A binder for this site must satisfy several acidic side chains, a pair of arginines and a small nonpolar patch, spread over strands, loops and helices. The target is a halobacterial output domain-containing protein from Halopelagius, and the binder is an antibody Fv.

Target: MMLDEEAEWDAVGRHRFDASDELDASLALSLGVDARRVSRRYGVDPEAAENLLATAREADTDLSVSLRIADREVKVDTDGVIAVRTDT

Starting design: VH: EVQLVESGGGLVQPGGSLRLSCAASGFTFRNSYIHWVRQAPGKGLEWVARINPSNGDTRYADSVKGRFTISADTSKNTAYLQMNSLRAEDTAVYYCAKNLSRMRKGILAVWGQGTLVTVSS VL: DIQMTQSPSSLSASVGDRVTITCRASQDIDVNNLDRLAWYQQKPGKAPKLLIYWADLLQSGVPSRFSGSGSGTDFTLTISSLQPEDFATYYCQQIYSAPLTFGQGTKVEIK

Computed backbone of the complex, before any changes:
């Protein structure tokens, strides 16, 4: 079994915390899924994740949030990078 | 302290072979992407090859495909560049470089000091 | 292969000047707002040093006078107030697809 730090990730998009678009829209675009299904289908709260990451970014703290969306393991970090795990 | 040290450069005749080494320390080698980048005297940077040591996946520049082979030995924390059928235009300083992070595979955050390869008759 | 073209090839500037270097990709290197471009600084006899990644993110330890901007095909590295230690050659690199090509470089010299 591969450890998380050994997982393979593809960066597939970037969310801009200082732009008008919300994180759920960035996730939907990057994953090719309907934005309305991001927050409802998997119990994901994109607003809470966005607030946590924005706070960490302002504190100059490295942080990532792991989400499960459309049967894919997804990670978003404080740079706003959206990555999908590819070794599963 | 994250560190990369190249070795194995030298003078070689056209058509000859040379193997470069890139010894790594201060990080988990198998979790990184290792790249070779070269720079001919007075010229710019040219990306040559990369390897993912965890699964052996490799990529090469067209100028070196079929002549150069990148490899890694995770037990020695070392990457290699086997250079065959060398040409005068392969004369360069060869750098190895490490990616910034797993999600930043091509962003070259750590570089070695370089090793000079001179291909001359 | 994606060609990277820098402009100018060289420039002369004084300490304190604002310096702008441009880099153009032969195709769009943006993926969902992720512009796959990095900037490097290289001093003579030394290895390159990462300055900026993903077009506008500053690498740890790099002074805030360096900034990156642009998207798609057109990118800019800016030094807001040139310092004596900034005289170097600067390279952009696309990290969209292998081969991970560099621009030809921009040499910044003291006036």
């Amino acid at each position: 079994m591969m450890l998380d730090e050994e997982a393979e990730w593809d960066a597939v998009g970037r969310h801009r915390f200082d732009a008008s678009d919300e994180l759920d829209a960035s996730l939907a675009l990057s994953l090719g899924v309907d934005a309305r299904r991001v927050s409802r289908r998997y119990g994901v709260d994109p607003e809470a994740a966005e607030n946590l990451l924005a706070t960490a970014r302002e504190a100059d703290t490295d942080l990532s949030v792991s989400l499960r969306i459309a049967d894919r393991e997804v990670k978003v970090d404080t740079d706003g990078v959206i990555a999908v795990r590819t070794d599963t | 302290e994250v560190q990369l040290v190249e070795s194995g450069g030298g003078l070689v005749q056209p058509g000859g072979s040379l193997r470069l080494s890139c010894a790594a320390s201060g990080f988990t080698f198998r979790n990184s992407y290792i790249h070779w980048v070269r720079q001919a005297p007075g010229k710019g940077l040219e990306w040559v090859a990369r390897i993912n040591p965890s699964n052996g996946d490799t990529r090469y520049a067209d100028s070196v495909k079929g002549r150069f082979t990148i490899s890694a030995d995770t037990s020695k924390n070392t990457a290699y560049l086997q250079m065959n059928s060398l040409r005068a235009e392969d004369t360069a300083v060869y750098y190895c470089a490490k990616n910034l992070s797993r999600m930043r595979k091509g962003i070259l955050a750590v570089w070695g000091q370089g090793t000079l390869v001179t291909v001359s008759s | 292969d994606i060609q990277m073209t820098q402009s100018p090839s060289s420039l002369s500037a004084s300490v304190g000047d604002r310096v702008t270097i441009t880099c153009r990709a032969s195709q769009d290197i943006d993926v969902n707002n992720l512009d796959r471009l990095a900037w490097y600084q290289q001093k003579p006899g030394k290895a390159p040093k990462l300055l900026i990644y993903w077009a506008d993110l500053l690498q740890s330890g790099v002074p805030s006078r360096f900034s990156g901007s642009g998207s798609g095909t057109d990118f800019t590295l800016t030094i807001s107030s040139l310092q004596p230690e900034d005289f170097a050659t600067y390279y952009c690199q696309q990290i969209y697809s292998a081969p991970l090509t560099f621009g030809q470089g921009t040499k910044v010299e003291i006036k």

All structures and binding outcomes here are computed predictions, not measurements. Numbering is sequential along each chain. Binder residues are marked VH or VL, and unmarked residues are the target's. Each design is built on and compared with the incumbent, the best so far.

## Design 1

Problem: VH Tyr33 hydrogen-bonds to Glu8, and VL Asp56 forms salt bridges with Arg14 and Arg16. Should VH Y33P with VL D56Y be avoided?

Solution: Yes, predicted binding drops sharply, and no reliable pose emerges. Losing the hydroxyl, the negative charge or both may be responsible.

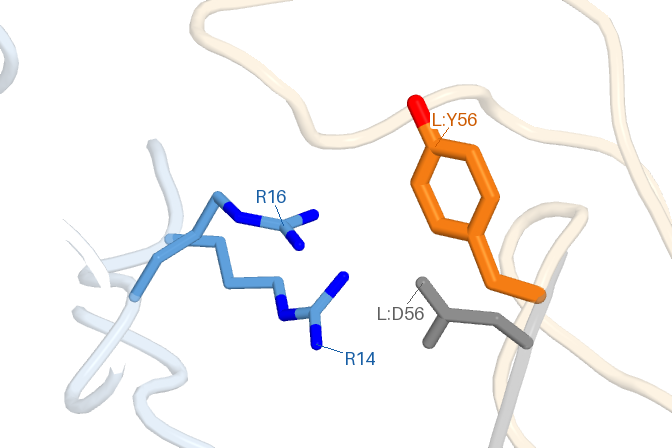
VL D56Y beside Arg14 and Arg16, with the old side chain gray, the new one orange and target residues blue. Each close-up shows one of several predicted models, with close polar atoms joined by dashes; a bond that most other predictions lack is treated as absent in the text.

## Design 2

Problem: VL Asn32 hydrogen-bonds to the Val12 and Arg14 backbones and touches Leu29 and Ser30, while VL Asp56 pairs with both arginines. What is expected of VL N32D with VL D56I?

Solution: Probably much weaker binding. The pose is uncertain, but isoleucine cannot supply the salt bridges.

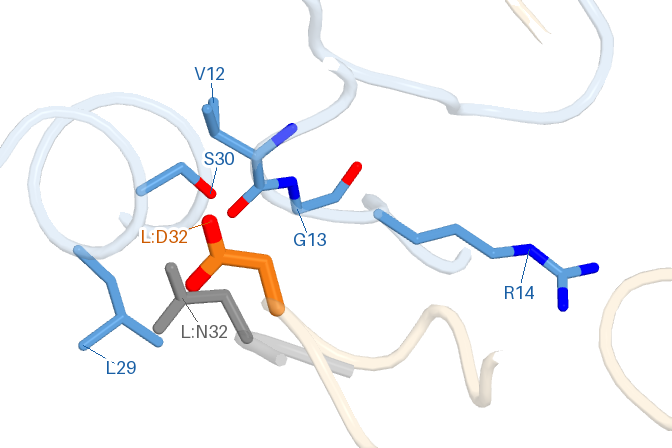
VL N32D, overlaid on the earlier pose, with Val12, Gly13, Arg14, Leu29 and Ser30.

## Design 3

Problem: VL Leu34 lies against Ala11, Gly13 and Arg14, and VL Leu57 against Arg14 and Asp79. Do VL L34I and VL L57V make a weaker binder?

Solution: Yes, far weaker by prediction, with no dependable pose. Both replacements stay nonpolar, so shape may matter.

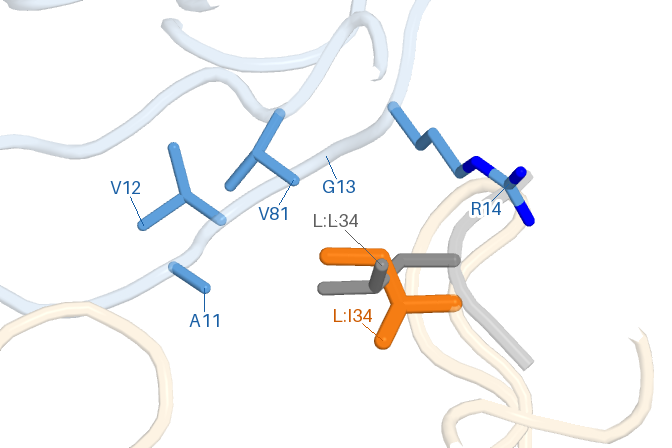
VL L34I beside Ala11, Val12, Gly13, Arg14 and Val81.

## Design 4

Problem: VL Asn33 touches Arg14 and hydrogen-bonds through its backbone to Arg16, the two partners of VL Asp56. Should VL N33W with VL D56W be avoided?

Solution: Yes, modelled binding falls steeply, and the binder cannot be placed confidently. Added bulk or lost charge could explain it.

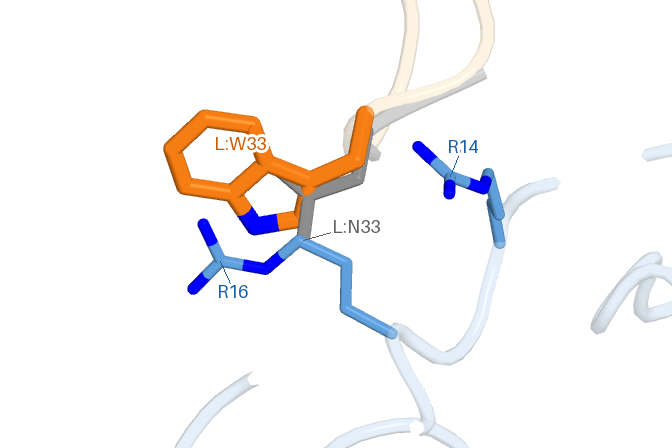
VL N33W beside Arg14 and Arg16.

## Design 5

Problem: VL Asn32 holds the Val12 and Arg14 backbones, and VL Trp54 covers Ala11 and Val81. What is expected of VL N32L with VL W54V?

Solution: Probably greatly diminished binding. The pose is unresolved, but leucine's lack of an amide and valine's smaller surface are plausible causes.

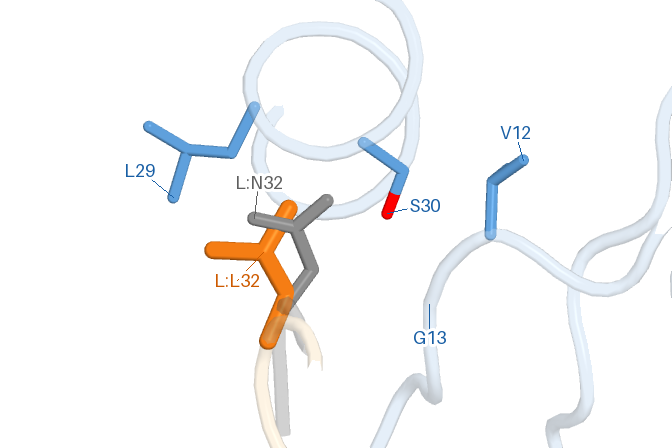
VL N32L beside Val12, Gly13, Leu29 and Ser30.

## Design 6

Problem: VH Asn52 hydrogen-bonds to Glu8, and VH Met103 nestles among Trp9, Lys75, Asp77, Val81 and Ala83. Do VH N52D and VH M103Y weaken the binder?

Solution: Yes, predicted binding is weaker, with no trustworthy pose. Aspartate may repel Glu8, or tyrosine may crowd the patch.

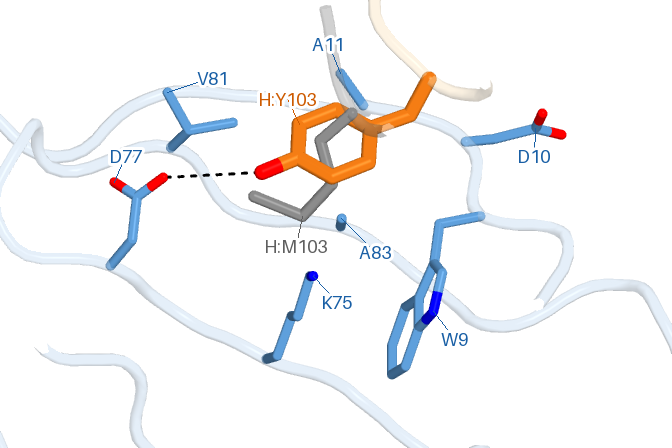
VH M103Y among Trp9, Ala11, Lys75, Asp77, Val81 and Ala83.

## Design 7

Problem: VH Asn31 touches Glu6, and VH Arg104 forms salt bridges with Asp77 and Asp79. Should VH N31S with VH R104Y be avoided?

Solution: No, the pair greatly boosts predicted binding and gives a new incumbent. VH Tyr104 hydrogen-bonds to both aspartates and rests on Val81, while VH Ser31 touches Glu5. Glu6 gains contacts nearby, though VH Ser54 loses its bond to Glu8. Tyrosine may help by combining polar and nonpolar contacts, but neither mutation is tested alone.

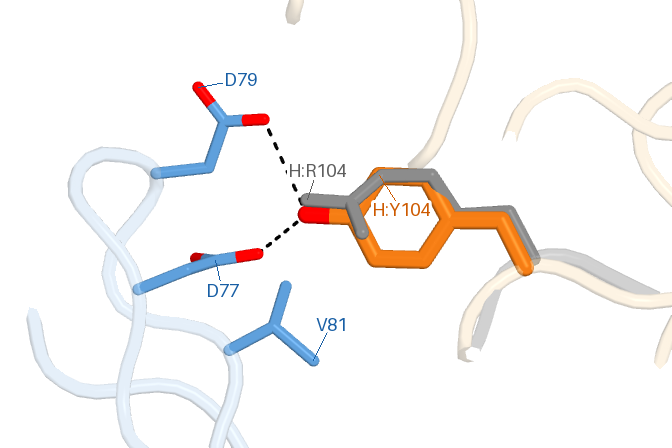
VH R104Y beside Asp77, Asp79 and Val81.

## Design 8

Problem: VL Leu34 covers Ala11, Gly13 and Arg14, and VL Leu57 meets Arg14 and Asp79. What is expected of VL L34D with VL L57N?

Solution: Probably much poorer binding. No convincing pose emerges, perhaps because small polar side chains cannot replace the leucines' packing.

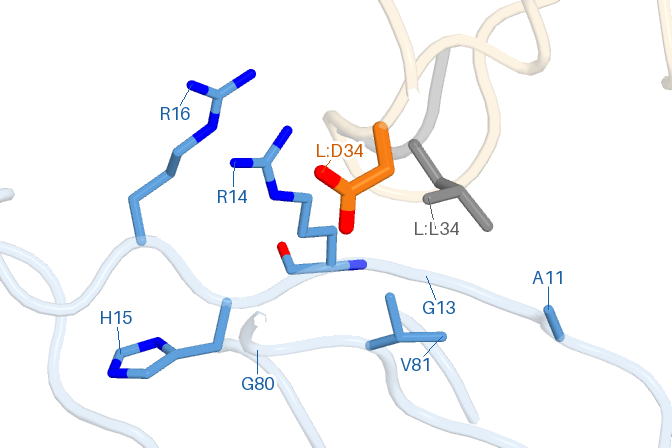
VL L34D, overlaid on the earlier pose, near Ala11, Gly13, Arg14, Arg16 and Val81.

## Design 9

Problem: VH Pro53 has no lasting target contact, while VH Met103 touches Trp9, Lys75, Val81 and Ala83. Do VH P53V and VH M103I make a weaker binder?

Solution: No, a stronger one by prediction, and it becomes the incumbent. VH Ile103 sits against Trp9, Ala11 and Ala83, and VH Ser54 regains its bond to Glu8. Compact isoleucine may suit the nonpolar patch, though VH Val53, still without steady contact, could help by relaxing its loop.

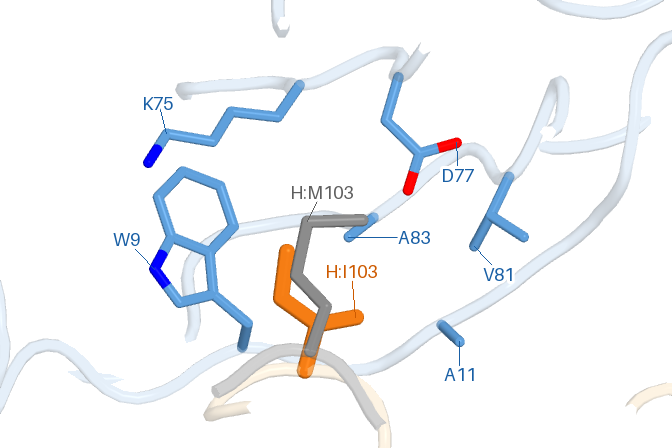
VH M103I among Trp9, Ala11, Lys75, Asp77, Val81 and Ala83.

## Design 10

Problem: VL Arg36 hydrogen-bonds to the Ala11 backbone, and VL Ala98 makes no consistent contact. Should VL R36H with VL A98L be avoided?

Solution: Not necessarily; the prediction is about neutral, and the incumbent stays. Neither new residue steadily engages the target. Fresh contacts, VL Val31 with Val12 and VL Leu34 with Val81, may offset the lost bond.

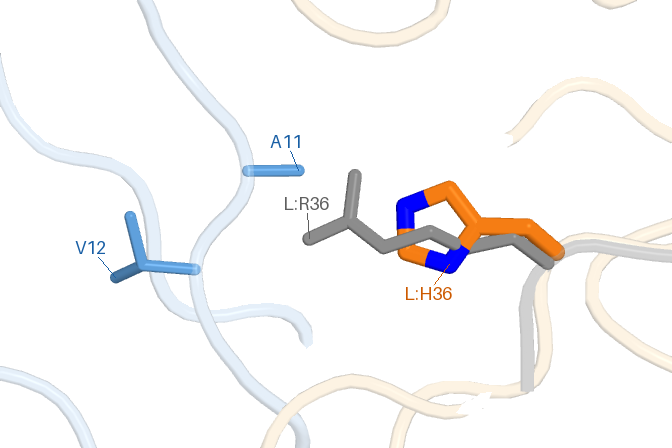
VL R36H beside Ala11 and Val12.

## Design 11

Problem: VL Val31 grazes Val12 and Gly13, and VL Asp56 pairs with Arg14 and Arg16. What is expected of VL V31W with VL D56Q?

Solution: Probably far weaker binding. VL Trp31 rests on Val12, VL Gln56 only brushes Arg14, and VL Asn32 leaves Leu29 and Ser30. The lost salt bridges are a likely cause, though tryptophan may also disturb its loop.

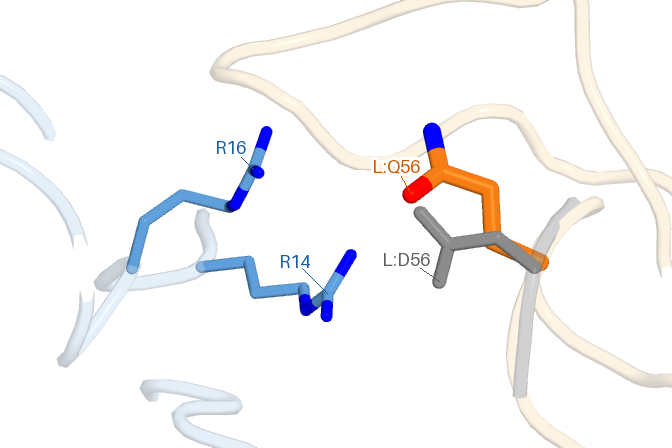
VL D56Q beside Arg14 and Arg16.

## Design 12

Problem: VH Gly106 has no regular target contact, and VL Asp35 skims Arg16. Do VH G106N and VL D35N weaken the binder?

Solution: No, predicted binding is essentially unchanged, and the incumbent stays. Neither asparagine holds a contact, and VH Ile103 loses Ala11. Both mutated positions seem peripheral.

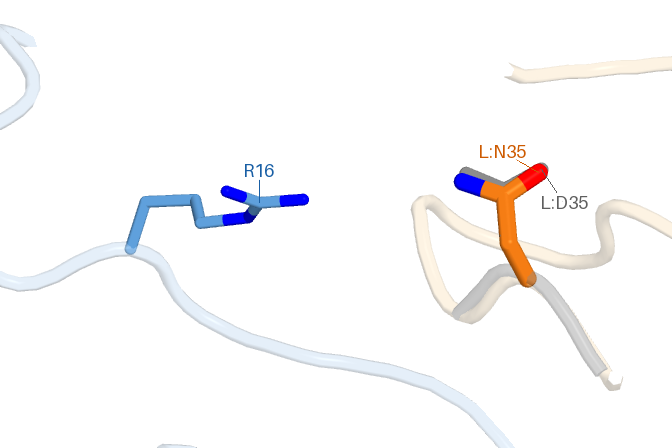
VL D35N beside Arg16.

## Design 13

Problem: VH Arg30 lies against Glu6, and VH Ser31 against Glu5. Should VH R30D with VH S31R be avoided?

Solution: Yes, computed binding drops heavily. VH Arg31 touches both glutamates, but VH Asp30 disengages, and other contacts vanish, including VH Asn55's bond to Glu8. Aspartate may be repelled by this acidic stretch, or the new arginine may displace its neighbors.

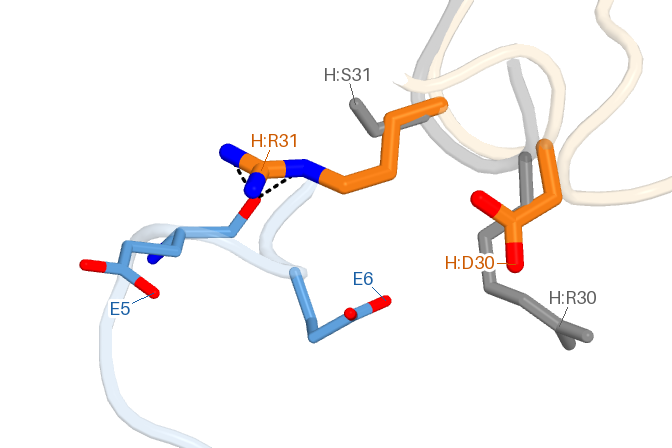
VH R30D and VH S31R beside Glu5 and Glu6.

## Design 14

Problem: VH Asn52 hydrogen-bonds to Glu8, and VL Leu34 covers Ala11, Gly13 and Arg14. What is expected of VH N52Q with VL L34I?

Solution: Probably severely reduced binding, with no reliable pose. VL L34I also appears in design 3, which casts suspicion on its branching, but glutamine's extra length could matter too.

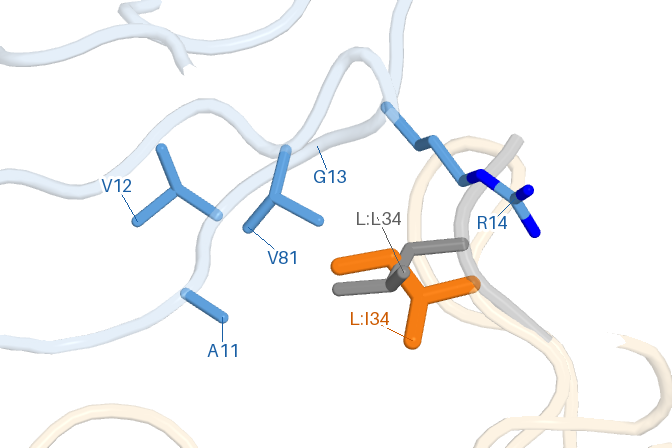
VL L34I among Ala11, Val12, Gly13, Arg14 and Val81.

## Design 15

Problem: VH Arg102 forms a salt bridge with Glu8 and hydrogen-bonds to the Glu6 and Ala7 backbones. VL Asn32 holds those of Val12 and Arg14. Do VH R102N and VL N32T weaken the binder?

Solution: Yes, greatly, according to the prediction. VL Thr32 keeps the old contacts and adds Gly13. VH Asn102 bonds to the Asp4, Glu5 and Ala7 backbones but cannot form the salt bridge. That loss may be the cost, even though VH Lys105 now pairs with Glu8.

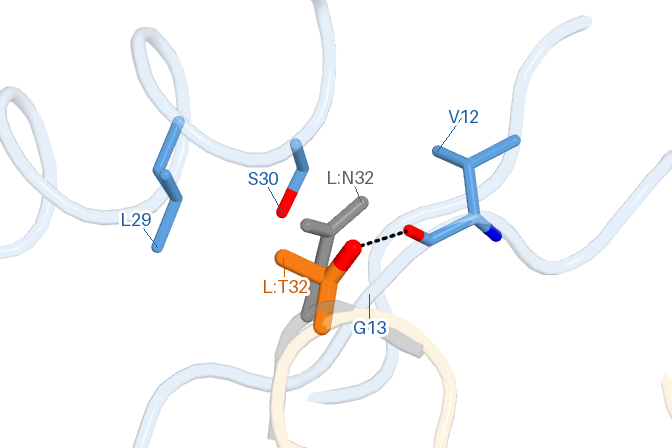
VL N32T beside Val12, Gly13, Leu29 and Ser30.

## Design 16

Problem: VL Asn33 now only grazes Arg14 and Arg16, while VL Leu57 rests on Arg14 and Asp79. Should VL N33I with VL L57K be avoided?

Solution: Yes, predicted binding drops. VL Ile33 remains marginal, and VL Lys57 forms a salt bridge with Asp79 but leaves Arg14. The new charge pair may not repay the lost packing.

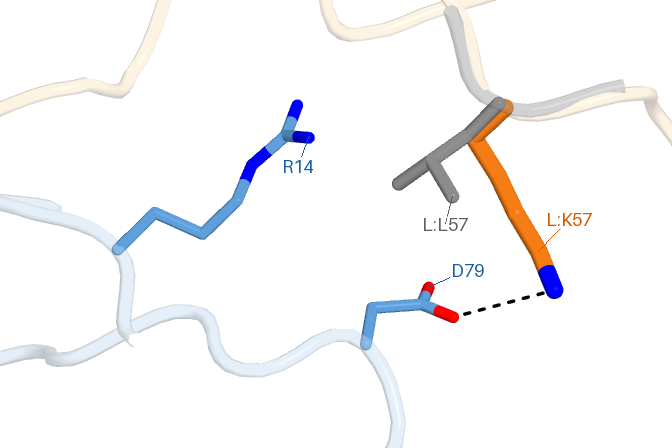
VL L57K beside Arg14 and Asp79.

## Design 17

Problem: VH Arg30 touches Glu6, and VL Leu57 touches Arg14 and Asp79. What is expected of VH R30H with VL L57Y?

Solution: Probably much weaker binding. VH His30 hydrogen-bonds to Glu5 and Glu6, while VL Tyr57 retains only Asp79. Losing a full positive charge or the Arg14 packing may outweigh the new bonds, but the contacts do not settle this.

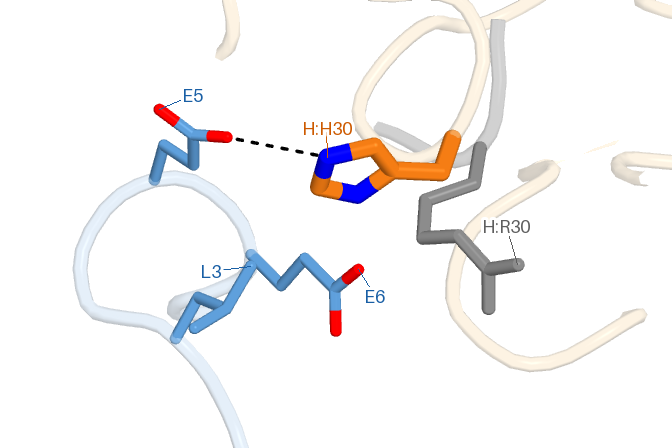
VH R30H beside Leu3, Glu5 and Glu6.

## What this target wants

The best overall is design 9, which carries VH N31S, P53V, M103I and R104Y. It is predicted to bind far better than the start, with moderate confidence in its interface.

Final design: VH: EVQLVESGGGLVQPGGSLRLSCAASGFTFRSSYIHWVRQAPGKGLEWVARINVSNGDTRYADSVKGRFTISADTSKNTAYLQMNSLRAEDTAVYYCAKNLSRIYKGILAVWGQGTLVTVSS VL: DIQMTQSPSSLSASVGDRVTITCRASQDIDVNNLDRLAWYQQKPGKAPKLLIYWADLLQSGVPSRFSGSGSGTDFTLTISSLQPEDFATYYCQQIYSAPLTFGQGTKVEIK

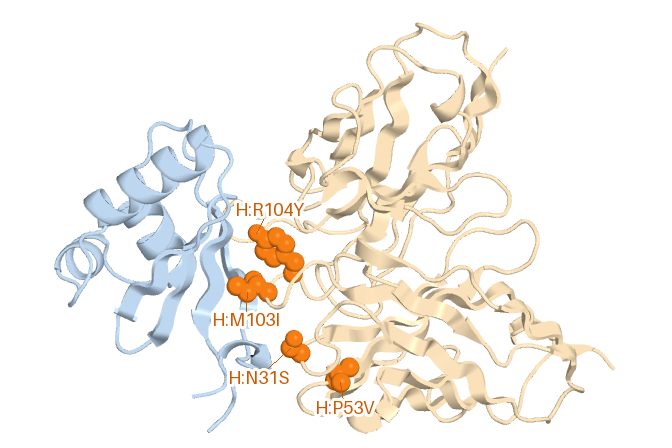
The final complex, with the target pale blue, the binder pale orange and side chains that differ from the start as orange spheres.

On VH, the predictions favor positive charge and hydrogen-bond donors facing the acidic stretch. VH Arg30 meets Glu6, VH Lys105 pairs with Asp10, and VH Tyr33, Asn52, Ser54, Asn55 and Arg102 surround Glu8. They also favor small VH Ser31 by Glu5, compact nonpolar VH Ile103 on Trp9, Ala11 and Ala83, and VH Tyr104 reaching Asp77, Asp79 and Val81.

On VL, they favor acidic VL Asp56 against Arg14 and Arg16, polar VL Asn32 along the target backbone, and nonpolar packing from VL Leu34, Trp54 and Leu57.

The predictions disfavor removing the charge of VL Asp56 or VH Arg102, placing acids near Glu6 and Glu8, and replacing either interface leucine, even conservatively. Because every design changes two residues, each single-position preference remains an inference.